# Nanobody variants against an Actinomycetes barstar family protein

Target, a barstar family protein from Actinomycetes: MWWRERQSEPNSWARCSSQGREFWLNWAREGTNPYGPDPEPGTTYHLDGRHVTDVPAFHCALGEAVNGPGGYFGHDLSAVVDCLRGGYGAEPPFTLVWHDADVARVARTCLGVTPWRDRRPPTFEELLAFLAENGVDVRIA

Starting nanobody, numbered sequentially along its chain: QLQLVESGGGLVQAGGSMRLSCAASRNIKFFQVGWHRQAPGKQRELVAKIFVTLTEYADSVKGRFTISRDNTKNTVYLQMNSLKVEDTAVYYCAARYIDGGEMYWGQGTQVTVSS

Computed backbone of the complex, before any changes:
Amino acid sequence: MWWRERQSEPNSWARCSSQGREFWLNWAREGTNPYGPDPEPGTTYHLDGRHVTDVPAFHCALGEAVNGPGGYFGHDLSAVVDCLRGGYGAEPPFTLVWHDADVARVARTCLGVTPWRDRRPPTFEELLAFLAENGVDVRIA
Amino acid sequence: QLQLVESGGGLVQAGGSMRLSCAASRNIKFFQVGWHRQAPGKQRELVAKIFVTLTEYADSVKGRFTISRDNTKNTVYLQMNSLKVEDTAVYYCAARYIDGGEMYWGQGTQVTVSS
Repeated sequence: MWWRERQSEPNSWARCSSQGREFWLNWAREGTNPYGPDPEPGTTYHLDGRHVTDVPAFHCALGEAVNGPGGYFGHDLSAVVDCLRGGYGAEPPFTLVWHDADVARVARTCLGVTPWRDRRPPTFEELLAFLAENGVDVRIA
Repeated sequence: QLQLVESGGGLVQAGGSMRLSCAASRNIKFFQVGWHRQAPGKQRELVAKIFVTLTEYADSVKGRFTISRDNTKNTVYLQMNSLKVEDTAVYYCAARYIDGGEMYWGQGTQVTVSS
């Protein structure tokens, strides 16, 4: 598997399909051991948004923003809430600088705006509201 | 599992006001919660939805209805003002975790607006 040999480099998941990114997240989760103490309060993390075109991509990018290449920080939003309780690399409050966020904002496959009753993935605005409510200060860059 | 129980329905005169409540069996902080309604002979339609601070309304109720929530009580409200006969329907509460699959429905509460 190419991403096992490239975990020193970010974004190995980006060329995968949505399903391939889900497999990558499972691999990243299973390779997650105690990260040690969380960084100091007020740490700033940088999310590379260039490839965030669907919901799995958001989770891949978030895991690498917090924990480096191959890093994990939740495979769905319920898991992100669990990680935000501490011990997984970051604990609120912290700042997340989201670079190239327009990629996610205009993506229509999973992060677009649609009527919620027929839609399972969050919209971009819902994701930002979720993060803010959890003490993550998202700055768009 | 999530259980939803609606209350507050009944009979009201046109122009009147009514508040519906949707009590959840557990924390709904990160659920998308909405009110749907089904009038006789019609399909069920979304009336209003809320997620955290984000709200959306059907055009037919904008300016008259307000959705709100109280996370300490695990309850979502629909304040209905300036009611019209056309608002007569069974109103259902529905919820889904923000990125989850399963939609949970209440049993519904009847709202009848008389002229």

All structures and binding effects described here were computed rather than measured.

## A95→F/I98→W

Engineered into the starting binder, A95→F/I98→W loosened predicted binding. In CDR3, A95 had only grazed target W116, while I98 had rested against target L77, P122 and E126. The variant could not be placed reliably on the target. Tryptophan may have been too bulky for the isoleucine's site, but neither mutation was tested alone, and both were dropped.

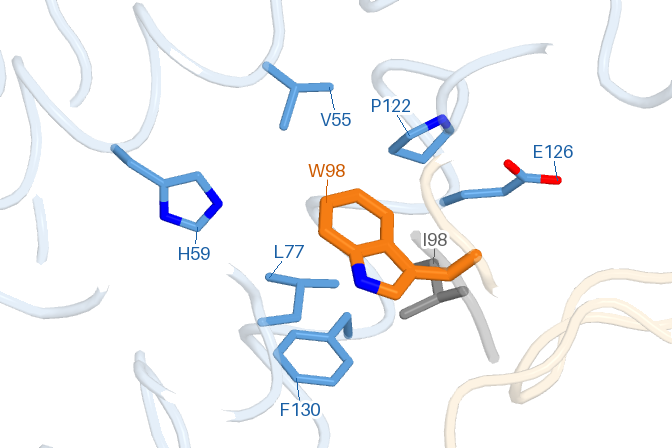
I98→W near target L77, P122, E126 and F130, with the old side chain in gray, the new one in orange and target residues in blue. Here and below, any dashes link polar atoms that lie close in one sampled model; a bond that most other predictions lack is treated as absent in the text.

## M103→W

When the binder took on M103→W, its modelled engagement with the target was enhanced. The CDR3 methionine had lain against target W116, whereas the tryptophan made no consistent target contact, so the contacts did not explain the gain. This variant became the current lead.

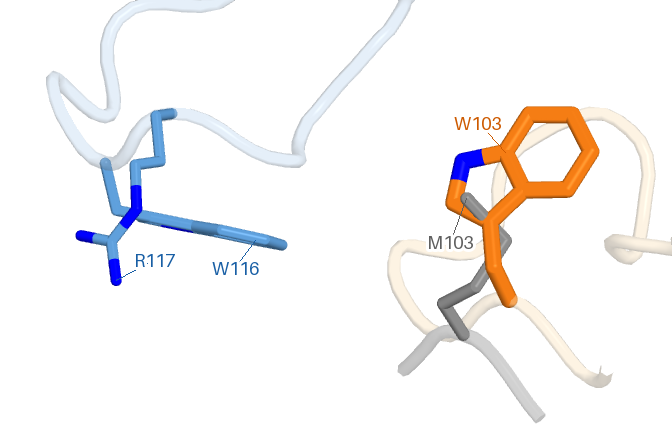
M103→W with target W116 and R117.

## I98→F/G101→D

The I98→F/G101→D variant showed far poorer predicted binding than the current lead. In that lead, binder I98 touched target L77, P122, E126 and F130, while G101, also in CDR3, had no lasting partner. No dependable binding geometry emerged for the variant. A rigid ring may have fitted poorly at position 98, although the added charge or lost flexibility at 101 could also have mattered.

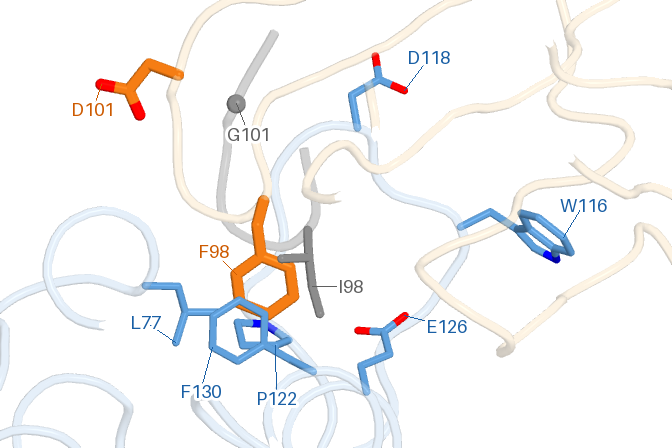
I98→F/G101→D with target L77, W116, D118, P122, E126 and F130.

## F30→I/R96→K

Incorporating F30→I/R96→K sharply reduced predicted affinity. F30 in CDR1 had packed against target helix residues F130, E133 and N134, and R96 in CDR3 had hydrogen-bonded to the backbone of target R120. Isoleucine lacks a flat aromatic face, and lysine offers fewer hydrogen-bonding options than arginine. Either loss could have contributed, but the new contacts were too uncertain to tell.

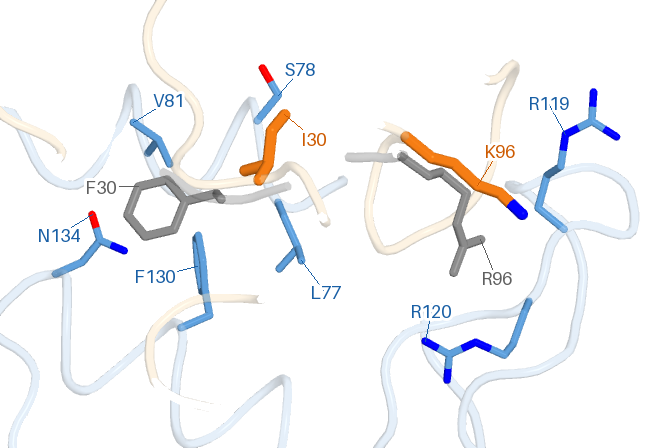
F30→I/R96→K with target residues including R119, R120, F130 and N134.

## F30→Y/F51→M

When F30→Y/F51→M was applied to the current lead, computed binding went down steeply. Both phenylalanines had touched target F130, with F51 in CDR2 also lying against target E126. The variant's position on the target was unresolved. Disturbing this aromatic cluster with a hydroxyl and a flexible chain was a plausible cause, and the lead kept both phenylalanines.

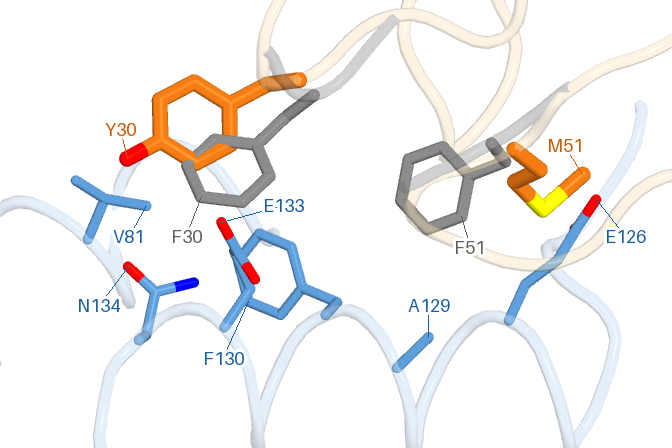
F30→Y/F51→M laid onto the earlier design's pose, near target E126, F130, E133 and N134.

## V52→M

The V52→M variant was predicted to bind much less tightly than the current lead. V52 in CDR2 had sat against target E133, and the methionine version gave no trustworthy model of the complex. As this was a single mutation, it suggested that a short, branched side chain suited the helix surface better than a long one.

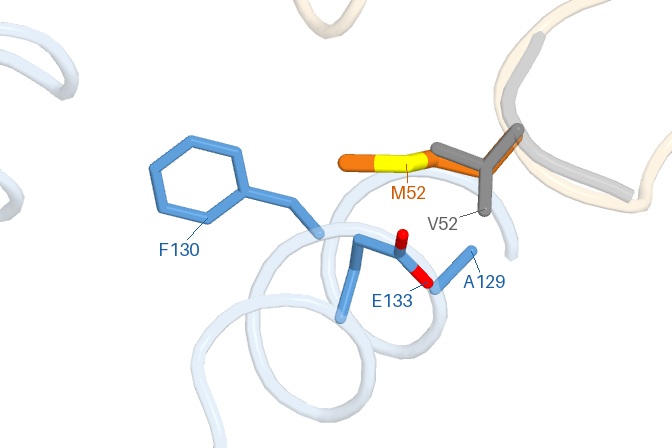
V52→M laid onto the earlier design's pose, beside target A129, F130 and E133.

## L54→P/Y97→W

Built into the current lead, L54→P/Y97→W greatly weakened modelled binding. L54 in CDR2 had covered target E125, E126 and A129, and Y97 in CDR3 had leaned on target S78. The new contacts could not be assigned. Proline may have distorted CDR2 and removed packing surface, or tryptophan may have crowded target S78.

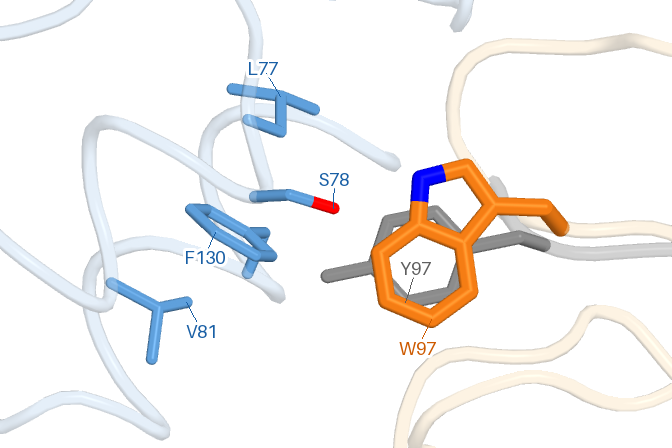
Y97→W laid onto the earlier design's pose, with target L77, S78, V81 and F130.

## F30→N/L54→H

With F30→N/L54→H, the binder's predicted engagement was impaired. Both original side chains had laid nonpolar surface along the target's helical residues between E125 and N134. More polar replacements probably matched that surface less well, though no convincing arrangement of the complex was obtained. The current lead still carried only M103→W.

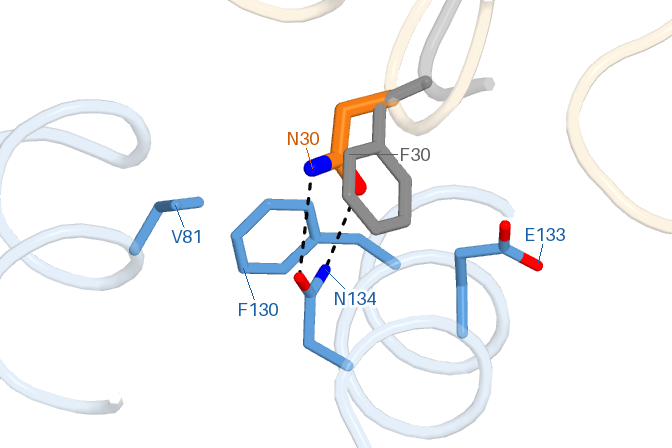
F30→N with target V81, F130, E133 and N134.

## I98→L

The I98→L variant showed much poorer computed binding. Leucine has the same size as isoleucine and similar hydrophobicity, but branches one carbon farther from the backbone. That change alone left the binder without a reliable placement, suggesting that the site formed by target L77, P122, E126 and F130 was sensitive to shape. I98 was retained.

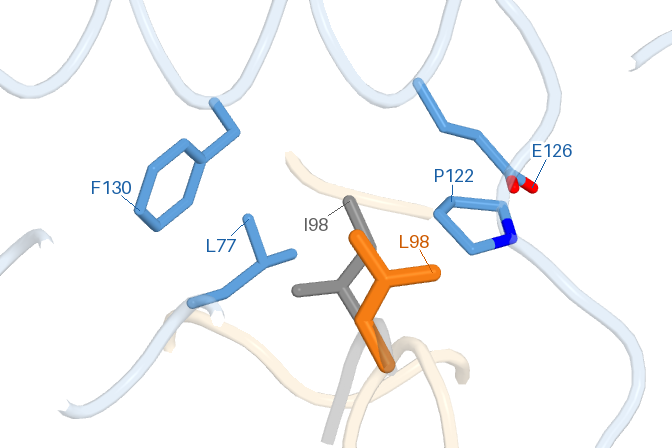
I98→L among target L77, P122, E126 and F130.

## Q32→N

Incorporating Q32→N boosted predicted affinity. This CDR1 position hydrogen-bonded to target E126 both before and after the mutation, so the gain was not explained by a new partner. The shorter asparagine may have held its amide toward E126 with less flexibility to give up. Q32→N joined M103→W in the current lead.

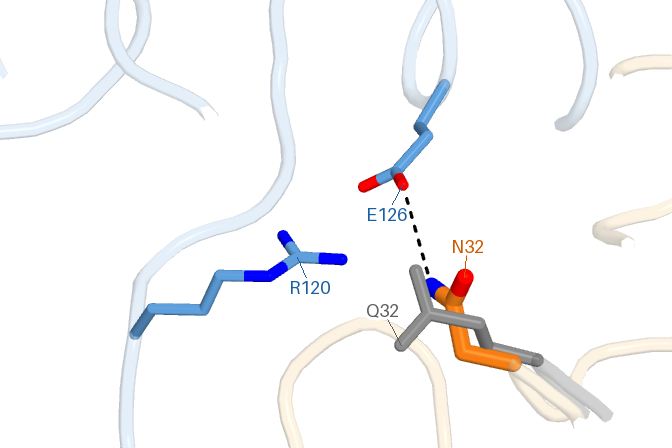
Q32→N with target R120 and E126.

## G101→Q/W103→E

Once G101→Q/W103→E was applied, modelled binding went up. In the lead carrying N32, binder G101 had brushed target D118 and R119, and W103 had come to pack against and hydrogen-bond to target D118. Afterward, Q101 packed against target R119, while E103 gave up D118 and only skimmed target R117.

The added packing may have helped, as may a negative charge near this arginine-rich stretch, but the two effects were not separated. Both CDR3 mutations were carried into the current lead.

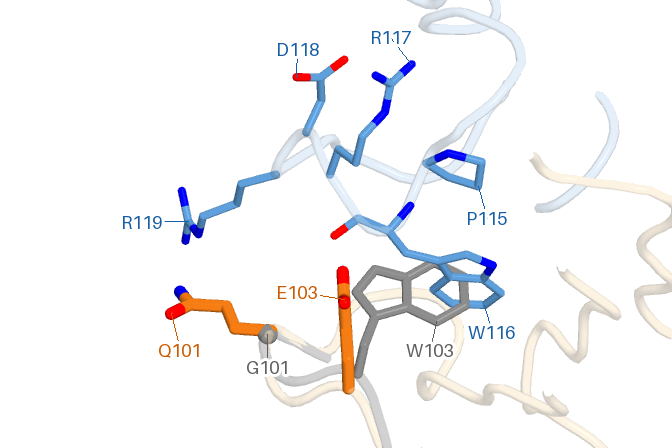
G101→Q/W103→E beside the target stretch from P115 to R119.

## F30→Y

The F30→Y variant was predicted to bind less tightly than the current lead. Tyrosine kept the contacts with target F130, E133 and N134, reached target V81 and added a hydrogen bond to N134. However, binder I98 lost its packing against target F130. Accommodating the hydroxyl may have cost more in nearby packing than the hydrogen bond returned, and F30 stayed.

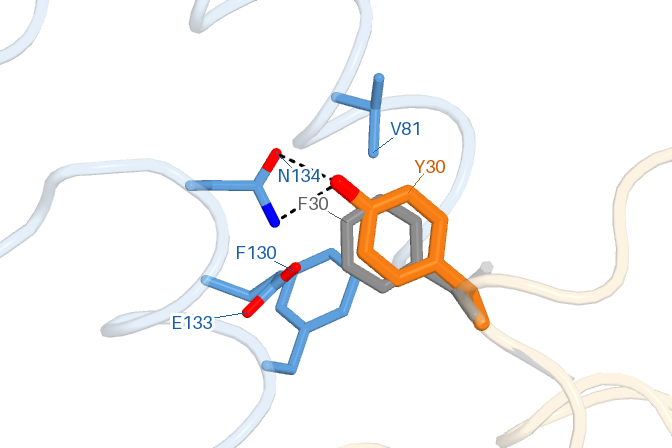
F30→Y with target V81, F130, E133 and N134.

## A95→M

Engineered into the current lead, A95→M roughly preserved predicted binding. Neither alanine nor methionine at this CDR3 position held a persistent target contact, consistent with a side chain that contributed little to the interface. The mutation was not carried forward.

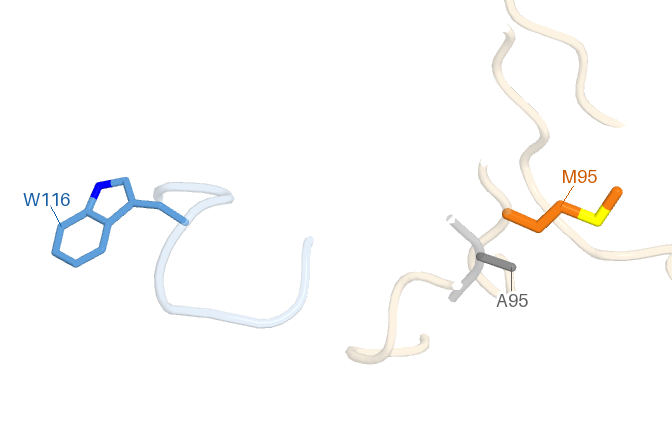
A95→M with target W116.

## V33→F

When the binder took on V33→F, its computed engagement was impaired. Neither side chain at this CDR1 position steadily touched the target. Elsewhere, binder A94 gained packing against target W116, and binder R96 gained a hydrogen bond to that residue's backbone. These additions did not explain the decline, though they hinted that the larger ring had rearranged its neighbors. V33 was kept.

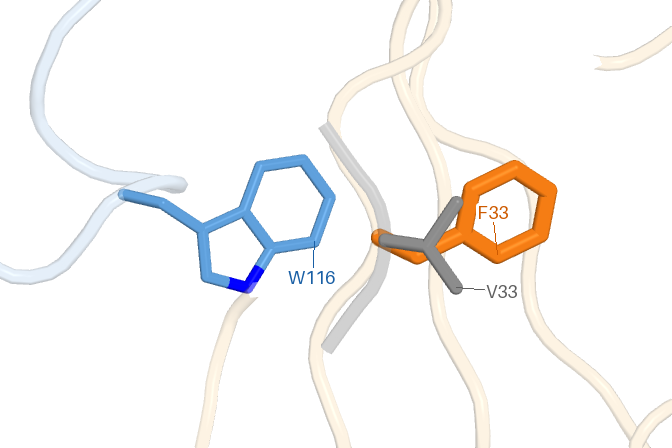
V33→F with target W116.

## F30→V/Q101→D

The F30→V/Q101→D variant showed far poorer predicted binding. V30 touched target L77 instead of F130, E133 and N134, and D101 made only glancing contact with target R119 despite their opposite charges.

The binder also shifted. Its K29 traded packing against target E133 for a hydrogen bond to N134, its Y97 left target S78, and its L46 and K49 settled against target W116. Binder R96 no longer sat close to the like-charged target R120. Losing the aromatic anchor at position 30 may have allowed the shift, although the aspartate could have shared responsibility. Neither mutation was kept.

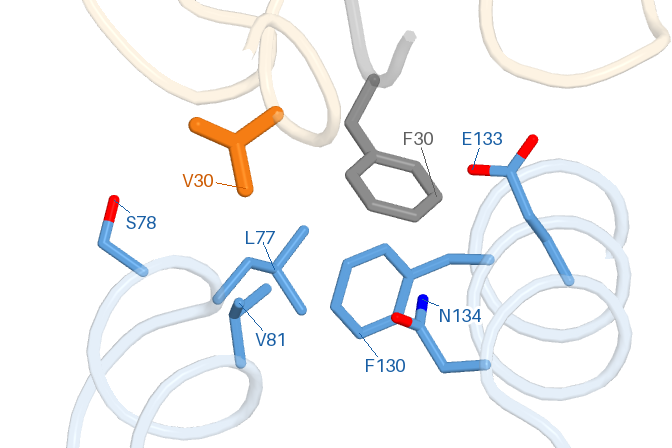
F30→V with target L77, S78, V81, F130, E133 and N134.

## Final design

The best design overall carried Q32→N/G101→Q/M103→E relative to the start. Its predicted binding was far better than the starting binder's, and its interface was modelled with moderate confidence.

Final sequence: QLQLVESGGGLVQAGGSMRLSCAASRNIKFFNVGWHRQAPGKQRELVAKIFVTLTEYADSVKGRFTISRDNTKNTVYLQMNSLKVEDTAVYYCAARYIDGQEEYWGQGTQVTVSS

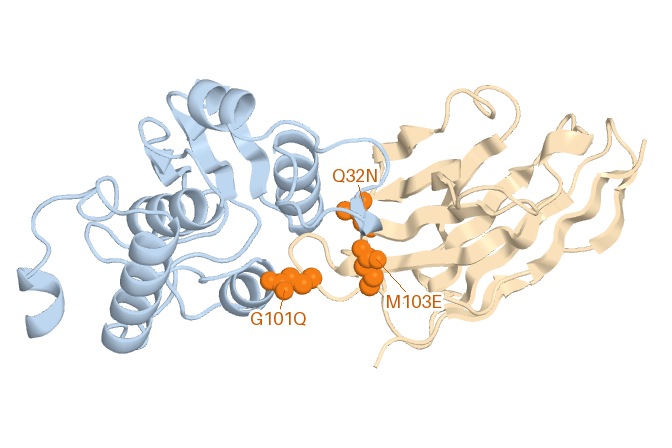
The whole final complex, with the target in pale blue, the binder in pale orange and the side chains that differ from the start as orange spheres.

## What this target wants from a binder

The predictions favored closely fitted nonpolar side chains along the target helix from E125 to N134: phenylalanine at binder positions 30 and 51, valine at 52 and leucine at 54. Isoleucine at 98 bridged that helix and target L77 and P122. Single mutations supported F30, V52 and I98, whereas the evidence for F51, L54 and Y97 came from paired changes.

Around this core, the models favored polar residues: a short amide at binder position 32 facing target E126, and Q101 together with E103 near target R117 to R119. Binder K29 formed a salt bridge with target E133, and binder D99 hydrogen-bonded to the backbone of target L77, though neither was varied.

The predictions argued against lengthening V52, changing the branching of I98, adding a hydroxyl to F30 or placing a ring at position 33. Every variant that replaced binder F30 or I98 lost predicted affinity, even when the substitution looked conservative or added a hydrogen bond.